A binder for this site on BUD32, a subunit of the EKC/KEOPS complex from leotiomyceta, faces a chemically mixed surface. Hydrophobic and aromatic side chains lie among charged ones on helices and loops, so a nanobody (VHH) must cover the nonpolar patches without leaving buried polar groups unpaired. All structures and effects on binding described here come from computational prediction, and none is measured.

Target sequence: MSMTLLGRGANGTVYQLTPFIAVKIARTGPYEEIDHLHEQKVFELLEEQDRIPFLIESFYRTPLSTFLELADEGSVAQHLNRYQERLGPQVLRVTEHLEPLTIRRWMAQLCLAAAGLERIGLTHGDIRPHNMLLDKEWDLKLSDFDRAIGMGEDIPVLTEPFGRRLHDGEDGVSGTYGKSGAHTETFAIGSVFYTLLRGHEPYETERWGRDHDIILMDKFENK

Starting nanobody: QVQLVETGGGLVQAGGSLRLSCVASGGNFDVAVMGWFRQAPGKERDFVAGIIFSNGKKYYQDSVKGRFTISRDNAKNTVYLQMNSLKPEDTAVYYCKARVVLLTPLNLIIRVWGRGTLVTVSS

Modelled complex:
């Protein structure tokens, strides 16, 4: 059976298997294989709970493969990209904006998904448009649970600008991401809202070049 | 809170050897994987070697195969990296990285980094 590549990630590669099924195949490597297992544990935990709306669902898993519902319309990030003129990492111009009702709908769905995870003691840990997949009705299917952790756990990795480092004077160690909780998920959701409204990520219209991560960290610290 | 502590770094002549150790401690957990990354000045942090604690399967970056050996001690939650035939190109800060399974009702796997230990290989 021929499989169409849908995406590549840090711990897995996703293919379309049938018109209704996607499969994520673990990447080779000790951390990648364990991260794949971690996402599978999250799916198992979710199956033991009342259904949380607007999350991507898995229905079958093997040690190296996770079978998922197909999100026919791709990611919110892919749709935003169609409306951007770019020079490398810099967005030069946003050519078209999402309808306000669409933004409101997706933000409501995102908030419901995040609230459901919070109810069972989890944070998603990687909320951003790349992980906001869309089904054929254009409803949200929040995906990629490999960074999900229990509330109150130290955050080892985040993707800026959907997460930020702590500043001097905040509780915790300056320069780290701190502990997971409603506040870290709310920050990510806020950055998503900005991105949907503006058609680009915070600070993406600036020319940062090779210093992108350093410059982004400095801008968050000065706010 | 689970933490990783690296030891064994230092200055060594080219052709020499060092042995790094990393101990995971703090809390109630099982180790799933431990390993080593390194970061040379001005470069990104690169994978060096890793080992799955349940079955002992080992992984190496191509440039260190045959020279570096990773091993584990499950009882001590410790990973070792024996570095032989060291070259100036091996000079870097070496970081321990782990995935640990928290022994809580959620039973989730978390990511932990160590502080790093400097290895300098002089010519």
């Amino acid at each position: 059976m021929s499989m169409t590549l849908l995406g590549r990630g840090a711990n897995g590669t996703v293919y379309q298997l049938t018109p209704f099924i996607a499969v994520k195949i673990a990447r080779t490597g000790p951390y990648e294989e364990i991260d794949h297992l971690h996402e599978q544990k999250v799916f198992e935990l979710l199956e033991e709970q009342d259904r949380i709306p607007f999350l991507i669902e898995s229905f079958y898993r093997t040690p190296l493969s996770t079978f998922l519902e197909l999100a026919d319309e791709g990611s919110v990030a892919q749709h935003l990209n169609r409306y951007q003129e770019r020079l490398g990492p810099q967005v030069l111009r946003v050519t078209e904006h999402l309808e306000p009702l669409t933004i409101r709908r997706w933000m409501a769905q995102l908030c419901l998904a995040a609230a459901g995870l919070e109810r069972i003691g989890l944070t998603h840990g990687d909320i951003r448009p790349h992980n906001m997949l869309l089904d054929k009705e254009w409803d949200l299917k929040l995906s990629d649970f490999d960074r999900a952790i229990g509330m109150g756990e130290d955050i080892p990795v985040l993707t800026e600008p959907f997460g930020r480092r702590l500043h001097d004077g905040e509780d915790g160690v300056s320069g780290t991401y701190g502990k997971s909780g409603a506040h870290t998920e709310t920050f990510a959701i806020g950055s998503v809202f900005y991105t949907l409204l503006r058609g680009h990520e915070p600070y993406e219209t600036e020319r940062w070049g090779r210093d992108h991560d350093i410059i982004l960290m400095d801008k968050f610290e000065n706010k | 809170q689970v933490q990783l502590v690296e030891t064994g770094g230092g200055l060594v002549q080219a052709g020499g050897s060092l042995r790094l150790s990393c101990v995971a401690s703090g809390g109630n957990f099982d180790v799933a994987v431990m390993g080593w990354f390194r970061q040379a000045p001005g470069k990104e942090r690169d994978f060096v070697a890793g080992i799955i604690f349940s079955n002992g399967k080992k992984y190496y970056q191509d440039s260190v195969k045959g020279r570096f050996t990773i091993s584990r001690d499950n009882a001590k939650n410790t990973v070792y990296l024996q570095m032989n035939s060291l070259k100036p190109e091996d000079t870097a800060v070496y970081y321990c990285k782990a995935r640990v399974v928290l022994l809580t009702p959620l039973n989730l796997i978390i990511r932990v980094w160590g502080r790093g230990t400097l290895v300098t290989v002089s010519s």

Residues are numbered sequentially along each chain, without an antibody numbering scheme, and all substitutions are in the binder. Initially, its CDR1, CDR2 and framework residues F37 and F47 gather around target P30, Y31 and I34. CDR3 also meets target Y31 and I34, and extends to D35, H38, L45 and D146. The starting design serves as the first lead.

## Round 1: G50F, R99N, L106I, L108I

With G50F in CDR2 and R99N, L106I and L108I in CDR3, the design ranks far worse, and the starting sequence remains the current lead. Originally, binder G50 grazes target P30, R99 forms a salt bridge with target D35, and the leucines meet target L45, H38 and I149. The variant cannot be placed reliably on the target. Crowding near P30, a lost charge pair or altered side-chain branching could each contribute.

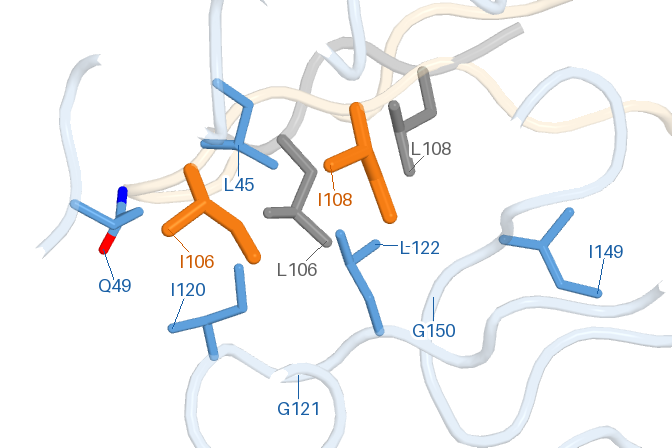
Binder L108I and L106I near target L45, L122 and I149, with old side chains in gray, new ones in orange and target residues in blue. These views use one predicted model apiece and draw its polar contacts as dashes; the text goes by what most predictions agree on, which may be fewer bonds.

## Round 2: M34N, Y59W, L106V, N107T

Combining M34N (CDR1), Y59W (CDR2), L106V and N107T (CDR3) is predicted to impair binding severely, and all are discarded. In the current lead, binder Y59 lies against target G29 and P30 and hydrogen-bonds to E33, while L106 touches target L45. The other two positions make only marginal contact. Tryptophan lacks tyrosine's hydroxyl and valine is shorter than leucine, but no dependable complex emerges to show which change matters.

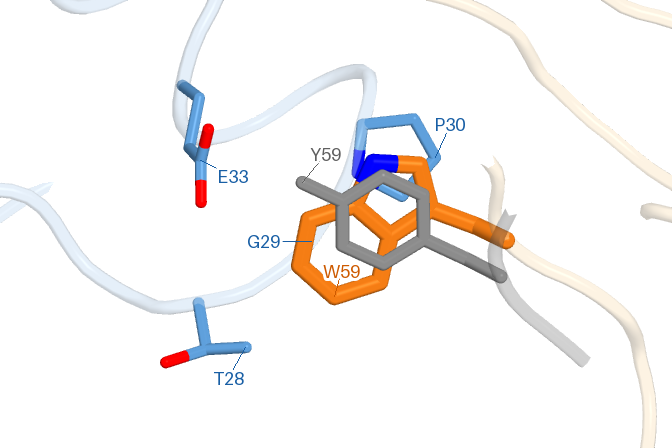
Binder Y59W beside target T28, G29, P30 and E33.

## Round 3: R99H

R99H in CDR3 greatly improves the modelled interface and gives a new lead. The arginine contacts target Y31 and I34 and pairs with D35, whereas histidine keeps the Y31 contact and reaches D35 through a hydrogen bond. Binder L108 gains target L45 and I110 gains target E153, although I109 loses target K41. A compact ring that still satisfies the aspartate may fit this space better than a long, flexible cation.

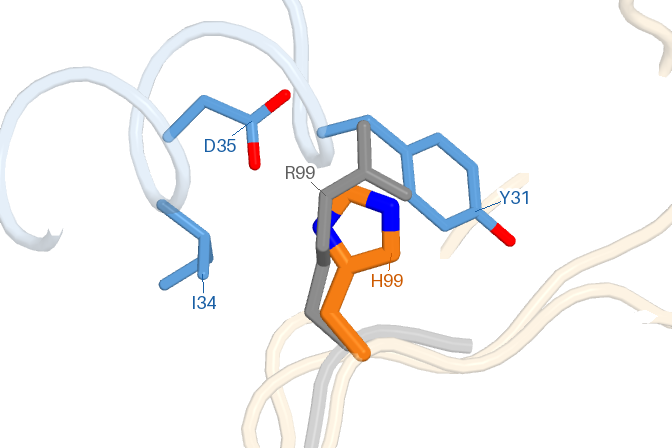
Binder R99H with target Y31, I34 and D35.

## Round 4: I110Q

Computed binding goes up with I110Q in CDR3, which joins H99 in the current lead. Isoleucine rests against target E153, while glutamine only brushes E153 and D154. No new bond explains the gain, though a polar amide plausibly suits this acidic edge better than a hydrocarbon does.

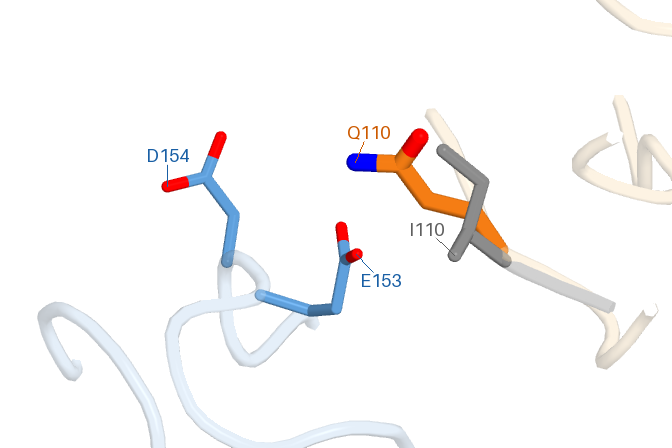
Binder I110Q next to target E153 and D154.

## Round 5: I109K

The neighbouring substitution I109K is predicted to be highly damaging and is dropped. Binder I109 nestles against target I34 and H38, with a backbone hydrogen bond to H38. The lysine variant has no trustworthy binding geometry, perhaps because it puts a charge where a branched hydrophobic group fits against the helix.

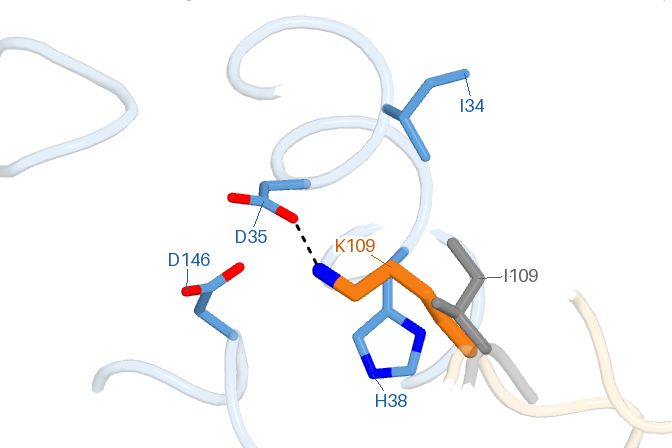
Binder I109K among target I34, D35, H38 and D146.

## Round 6: V33A

V33A in CDR1 leaves computed binding essentially unchanged, so the current lead keeps valine. Alanine retains target P30 and Y31 but no longer reaches I34. Binder H99 picks up that contact and Y59 gains target T28, which may offset the loss of the two methyl groups.

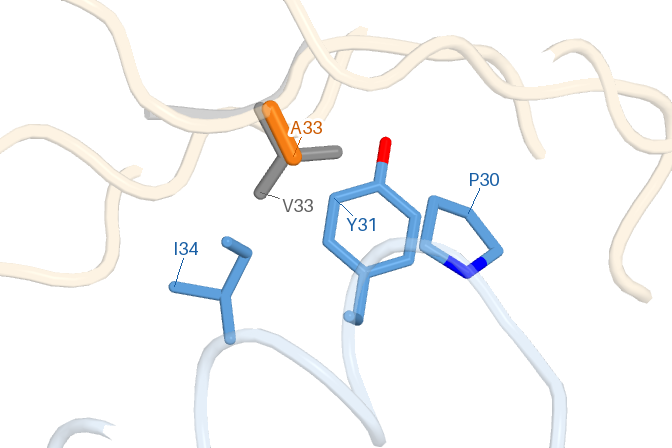
Binder V33A against target P30, Y31 and I34.

## Round 7: V33Y

At the same position, V33Y ranks far worse and is not retained. Valine sits against target P30, Y31 and I34, but with tyrosine the prediction fails to settle on a credible complex. Since alanine is tolerated, the likely constraint is a space too tight for an aromatic ring.

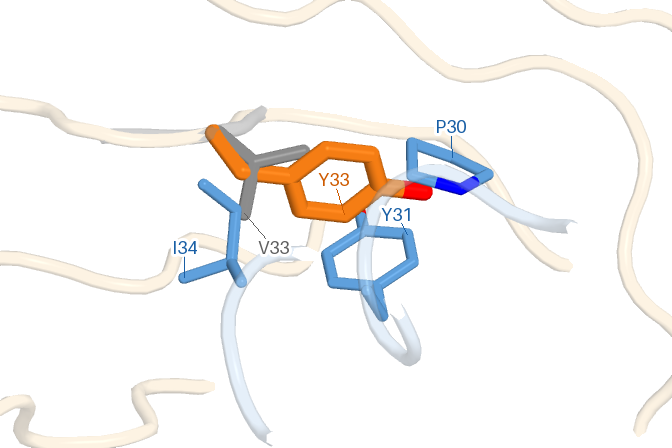
Binder V33Y, laid onto the earlier design's pose, with target P30, Y31 and I34.

## Round 8: V33A, V101R, T104N, P105R

V33A together with V101R, T104N and P105R in CDR3 is predicted to be advantageous, and all four enter the current lead. Binder R105 hydrogen-bonds to the backbone of target I120, where proline had no lasting contact. N104 comes just within reach of target E153, R101 gives up valine's faint contact with target K41, and A33 repeats the contact shifts of round 6.

Because V33A alone is neutral, the gain probably involves the CDR3 changes. The new hydrogen bond is a plausible source, but no variant isolates it.

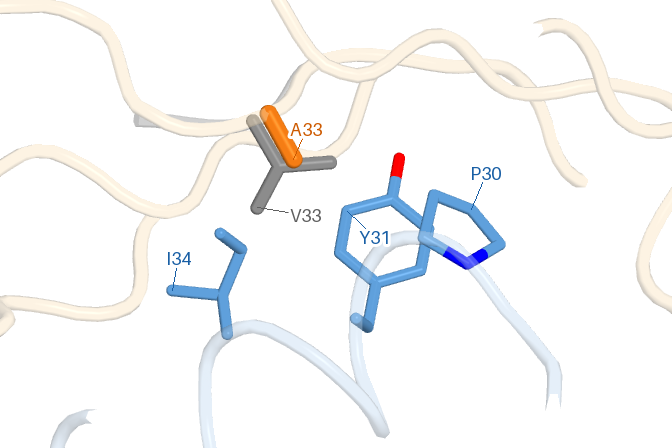
Binder V33A, one of this round's substitutions, beside target P30, Y31 and I34.

## Round 9: R111F

The modelled interface deteriorates with R111F in CDR3, so arginine stays. R111 forms a salt bridge with target D35, hydrogen-bonds to the D146 backbone and lies against P156. Phenylalanine keeps P156 and adds V157, but can make neither polar interaction. Binder N104 gains a hydrogen bond to target E153 and Q110 touches target I149, evidently too little compensation.

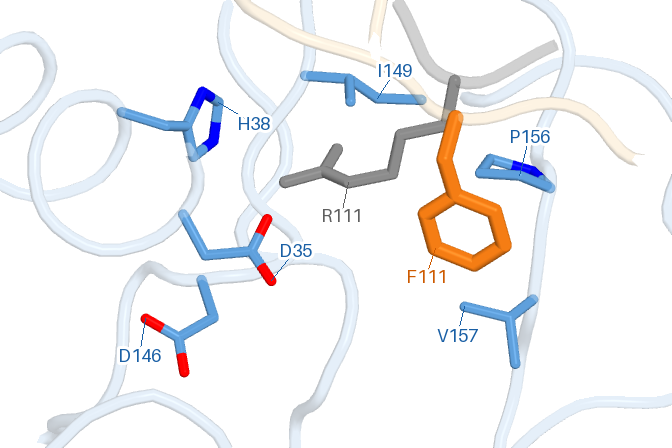
Binder R111F near target D35, D146, P156 and V157.

## Round 10: L108Y

Computed binding goes down sharply with L108Y in CDR3, which is set aside. Leucine sits against target H38, K41 and L45, whereas tyrosine turns to I149 and E153 and hydrogen-bonds to the latter. Binder I109 also loses its backbone hydrogen bond to target H38, and H99 loses target I34. The larger ring appears to unseat the loop from the helix, at a cost the new bond does not repay.

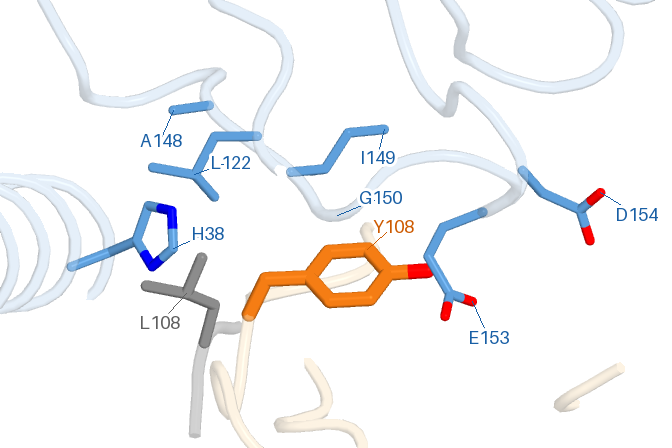
Binder L108Y with target H38, I149 and E153.

## Round 11: A32W

A32W in CDR1 is predicted to impair binding greatly, leaving the current lead as it is. Tryptophan preserves alanine's contact with target I34 and extends to L37. However, binder Y59 no longer lies against target E33, and L108 loses target L45. These losses in other loops suggest that the bulky indole shifts the whole nanobody.

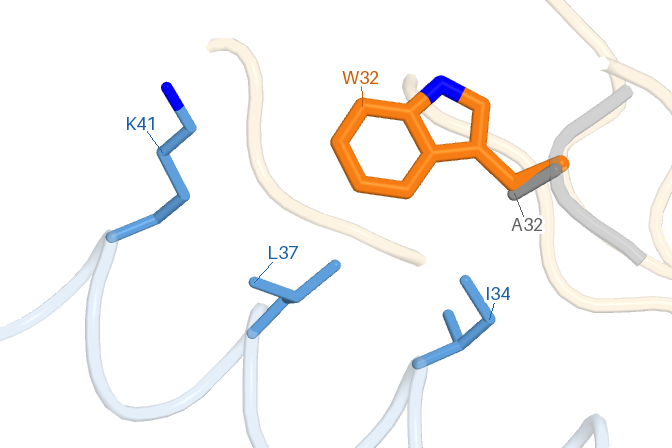
Binder A32W near target I34, L37 and K41.

## Round 12: K57N

K57N in CDR2 is predicted to be tolerated without benefit and is not carried forward. Lysine only skims target E33, and asparagine makes no persistent contact. The positive charge seems to contribute little at this peripheral position.

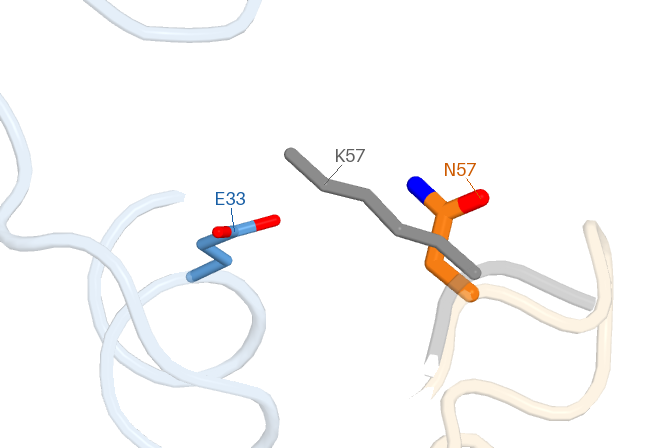
Binder K57N and target E33.

## Round 13: L108F

With L108F the modelled interface deteriorates markedly, and leucine is kept. Phenylalanine holds on to target H38 but exchanges K41 and L45 for V42, L122 and I149. Its poor showing suggests that tyrosine's hydroxyl is not the main problem in round 10. Both rings lose K41 and L45, so shape probably matters more here than added hydrophobic surface.

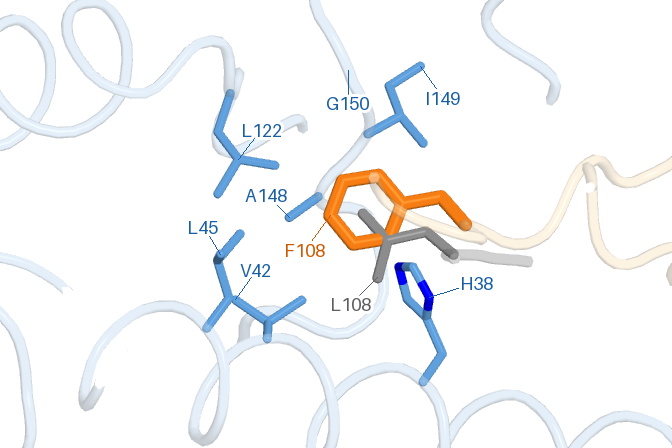
Binder L108F among target H38, V42, L45, L122 and I149.

## Round 14: G50A, Y59L, L102F, R111K

The set of G50A and Y59L in CDR2 with L102F and R111K in CDR3 ranks far worse, and none is adopted. Leucine cannot reproduce the hydrogen bond from binder Y59 to target E33, and lysine may not bridge target D35 and the D146 backbone as arginine does. Binder G50 and L102 have only glancing contacts, with target P30 and E153 respectively. The variant's placement is too uncertain to test these explanations.

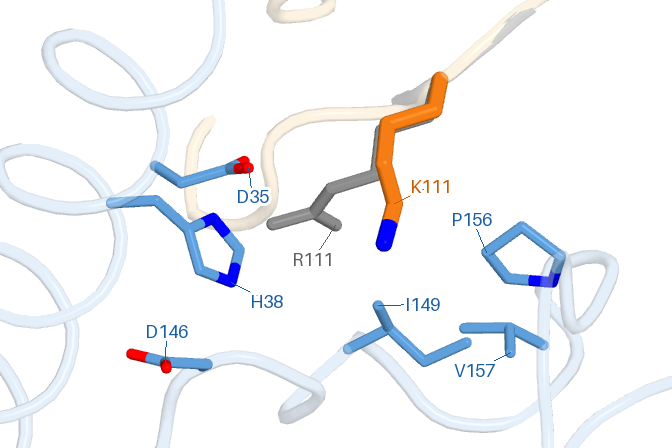
Binder R111K, laid onto the earlier design's pose, near target D35, D146 and P156.

## Round 15: G50P, I51G, N104L, N107Q

G50P and I51G in CDR2, joined by N104L and N107Q in CDR3, lower computed binding steeply and are abandoned. No reliable complex is obtained, and the old contacts explain little: binder G50 and I51 scarcely reach target P30, and N104 and N107 only graze target E153 and K41. Adjacent proline and glycine substitutions might disturb the strand leading into the CDR2 loop.

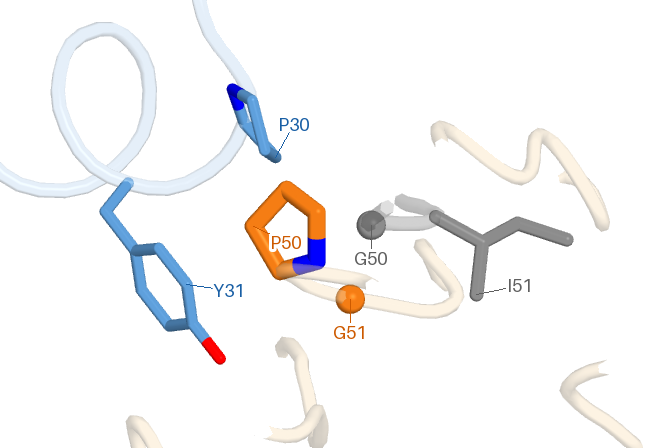
Binder G50P and I51G near target P30 and Y31.

## Round 16: A33V, K58T, R101E, Q110T

A33V (CDR1), K58T (CDR2), R101E and Q110T (CDR3) together rank about level with the current lead, which stays in place. Binder V33 regains target I34, and E101 forms a salt bridge with target K41 that arginine could not. Positions 58 and 110 have no stable contact before or after. Binder N107 and I109 also engage target K41, and N104 hydrogen-bonds to target E153. Against this, binder A32, I52 and Y59 lose target I34, P30 and T28 respectively, so gains and losses may cancel.

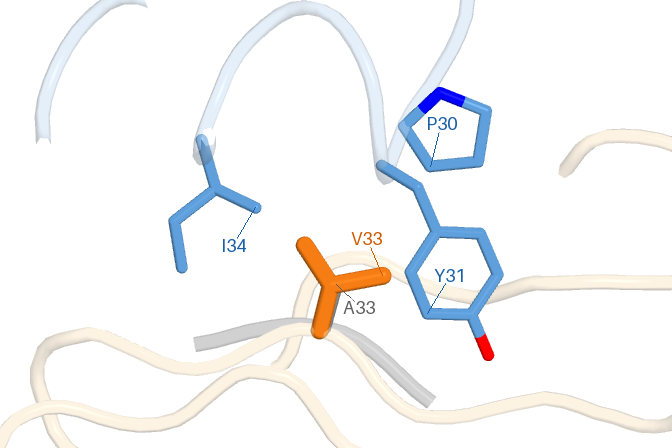
Binder A33V with target P30, Y31 and I34.

## What the target asks of a binder

The best design is that of round 8, carrying V33A, R99H, V101R, T104N, P105R and I110Q. It ranks far better than the start, and its interface is predicted with confidence.

Final nanobody: QVQLVETGGGLVQAGGSLRLSCVASGGNFDVAAMGWFRQAPGKERDFVAGIIFSNGKKYYQDSVKGRFTISRDNAKNTVYLQMNSLKPEDTAVYYCKAHVRLLNRLNLIQRVWGRGTLVTVSS

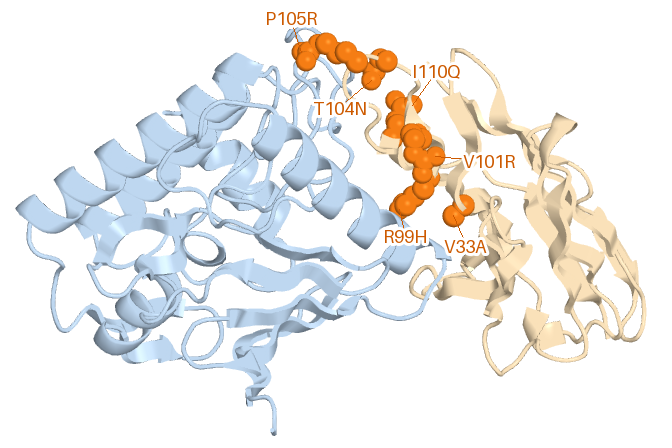
The whole final complex, with the target in pale blue, the binder in pale orange and side chains that differ from the start as orange spheres.

Around target P30, Y31 and I34, the predictions favor small binder residues: alanine at 32, and alanine or valine at 33. Binder F37 and F47 supply aromatic contacts, G35 and K97 make backbone hydrogen bonds with target Y31, and Y59 hydrogen-bonds to target E33. These residues, like G50 and L106, are never varied alone, so their individual importance is uncertain.

At target D35, the predictions favor polar partners, with histidine at binder position 99 and arginine at 111. Along target H38, K41 and L45, they favor aliphatic side chains, namely binder L108 and I109, with L106 alongside. A polar residue suits binder position 110 near the acidic loop, and R105 may help by reaching the target I120 backbone.

The predictions argue against large aromatics at binder positions 32, 33 and 108, lysine at 109, and trading the polar interactions of R111 for hydrophobic contact. In these models, a new contact seldom pays when it displaces an established one.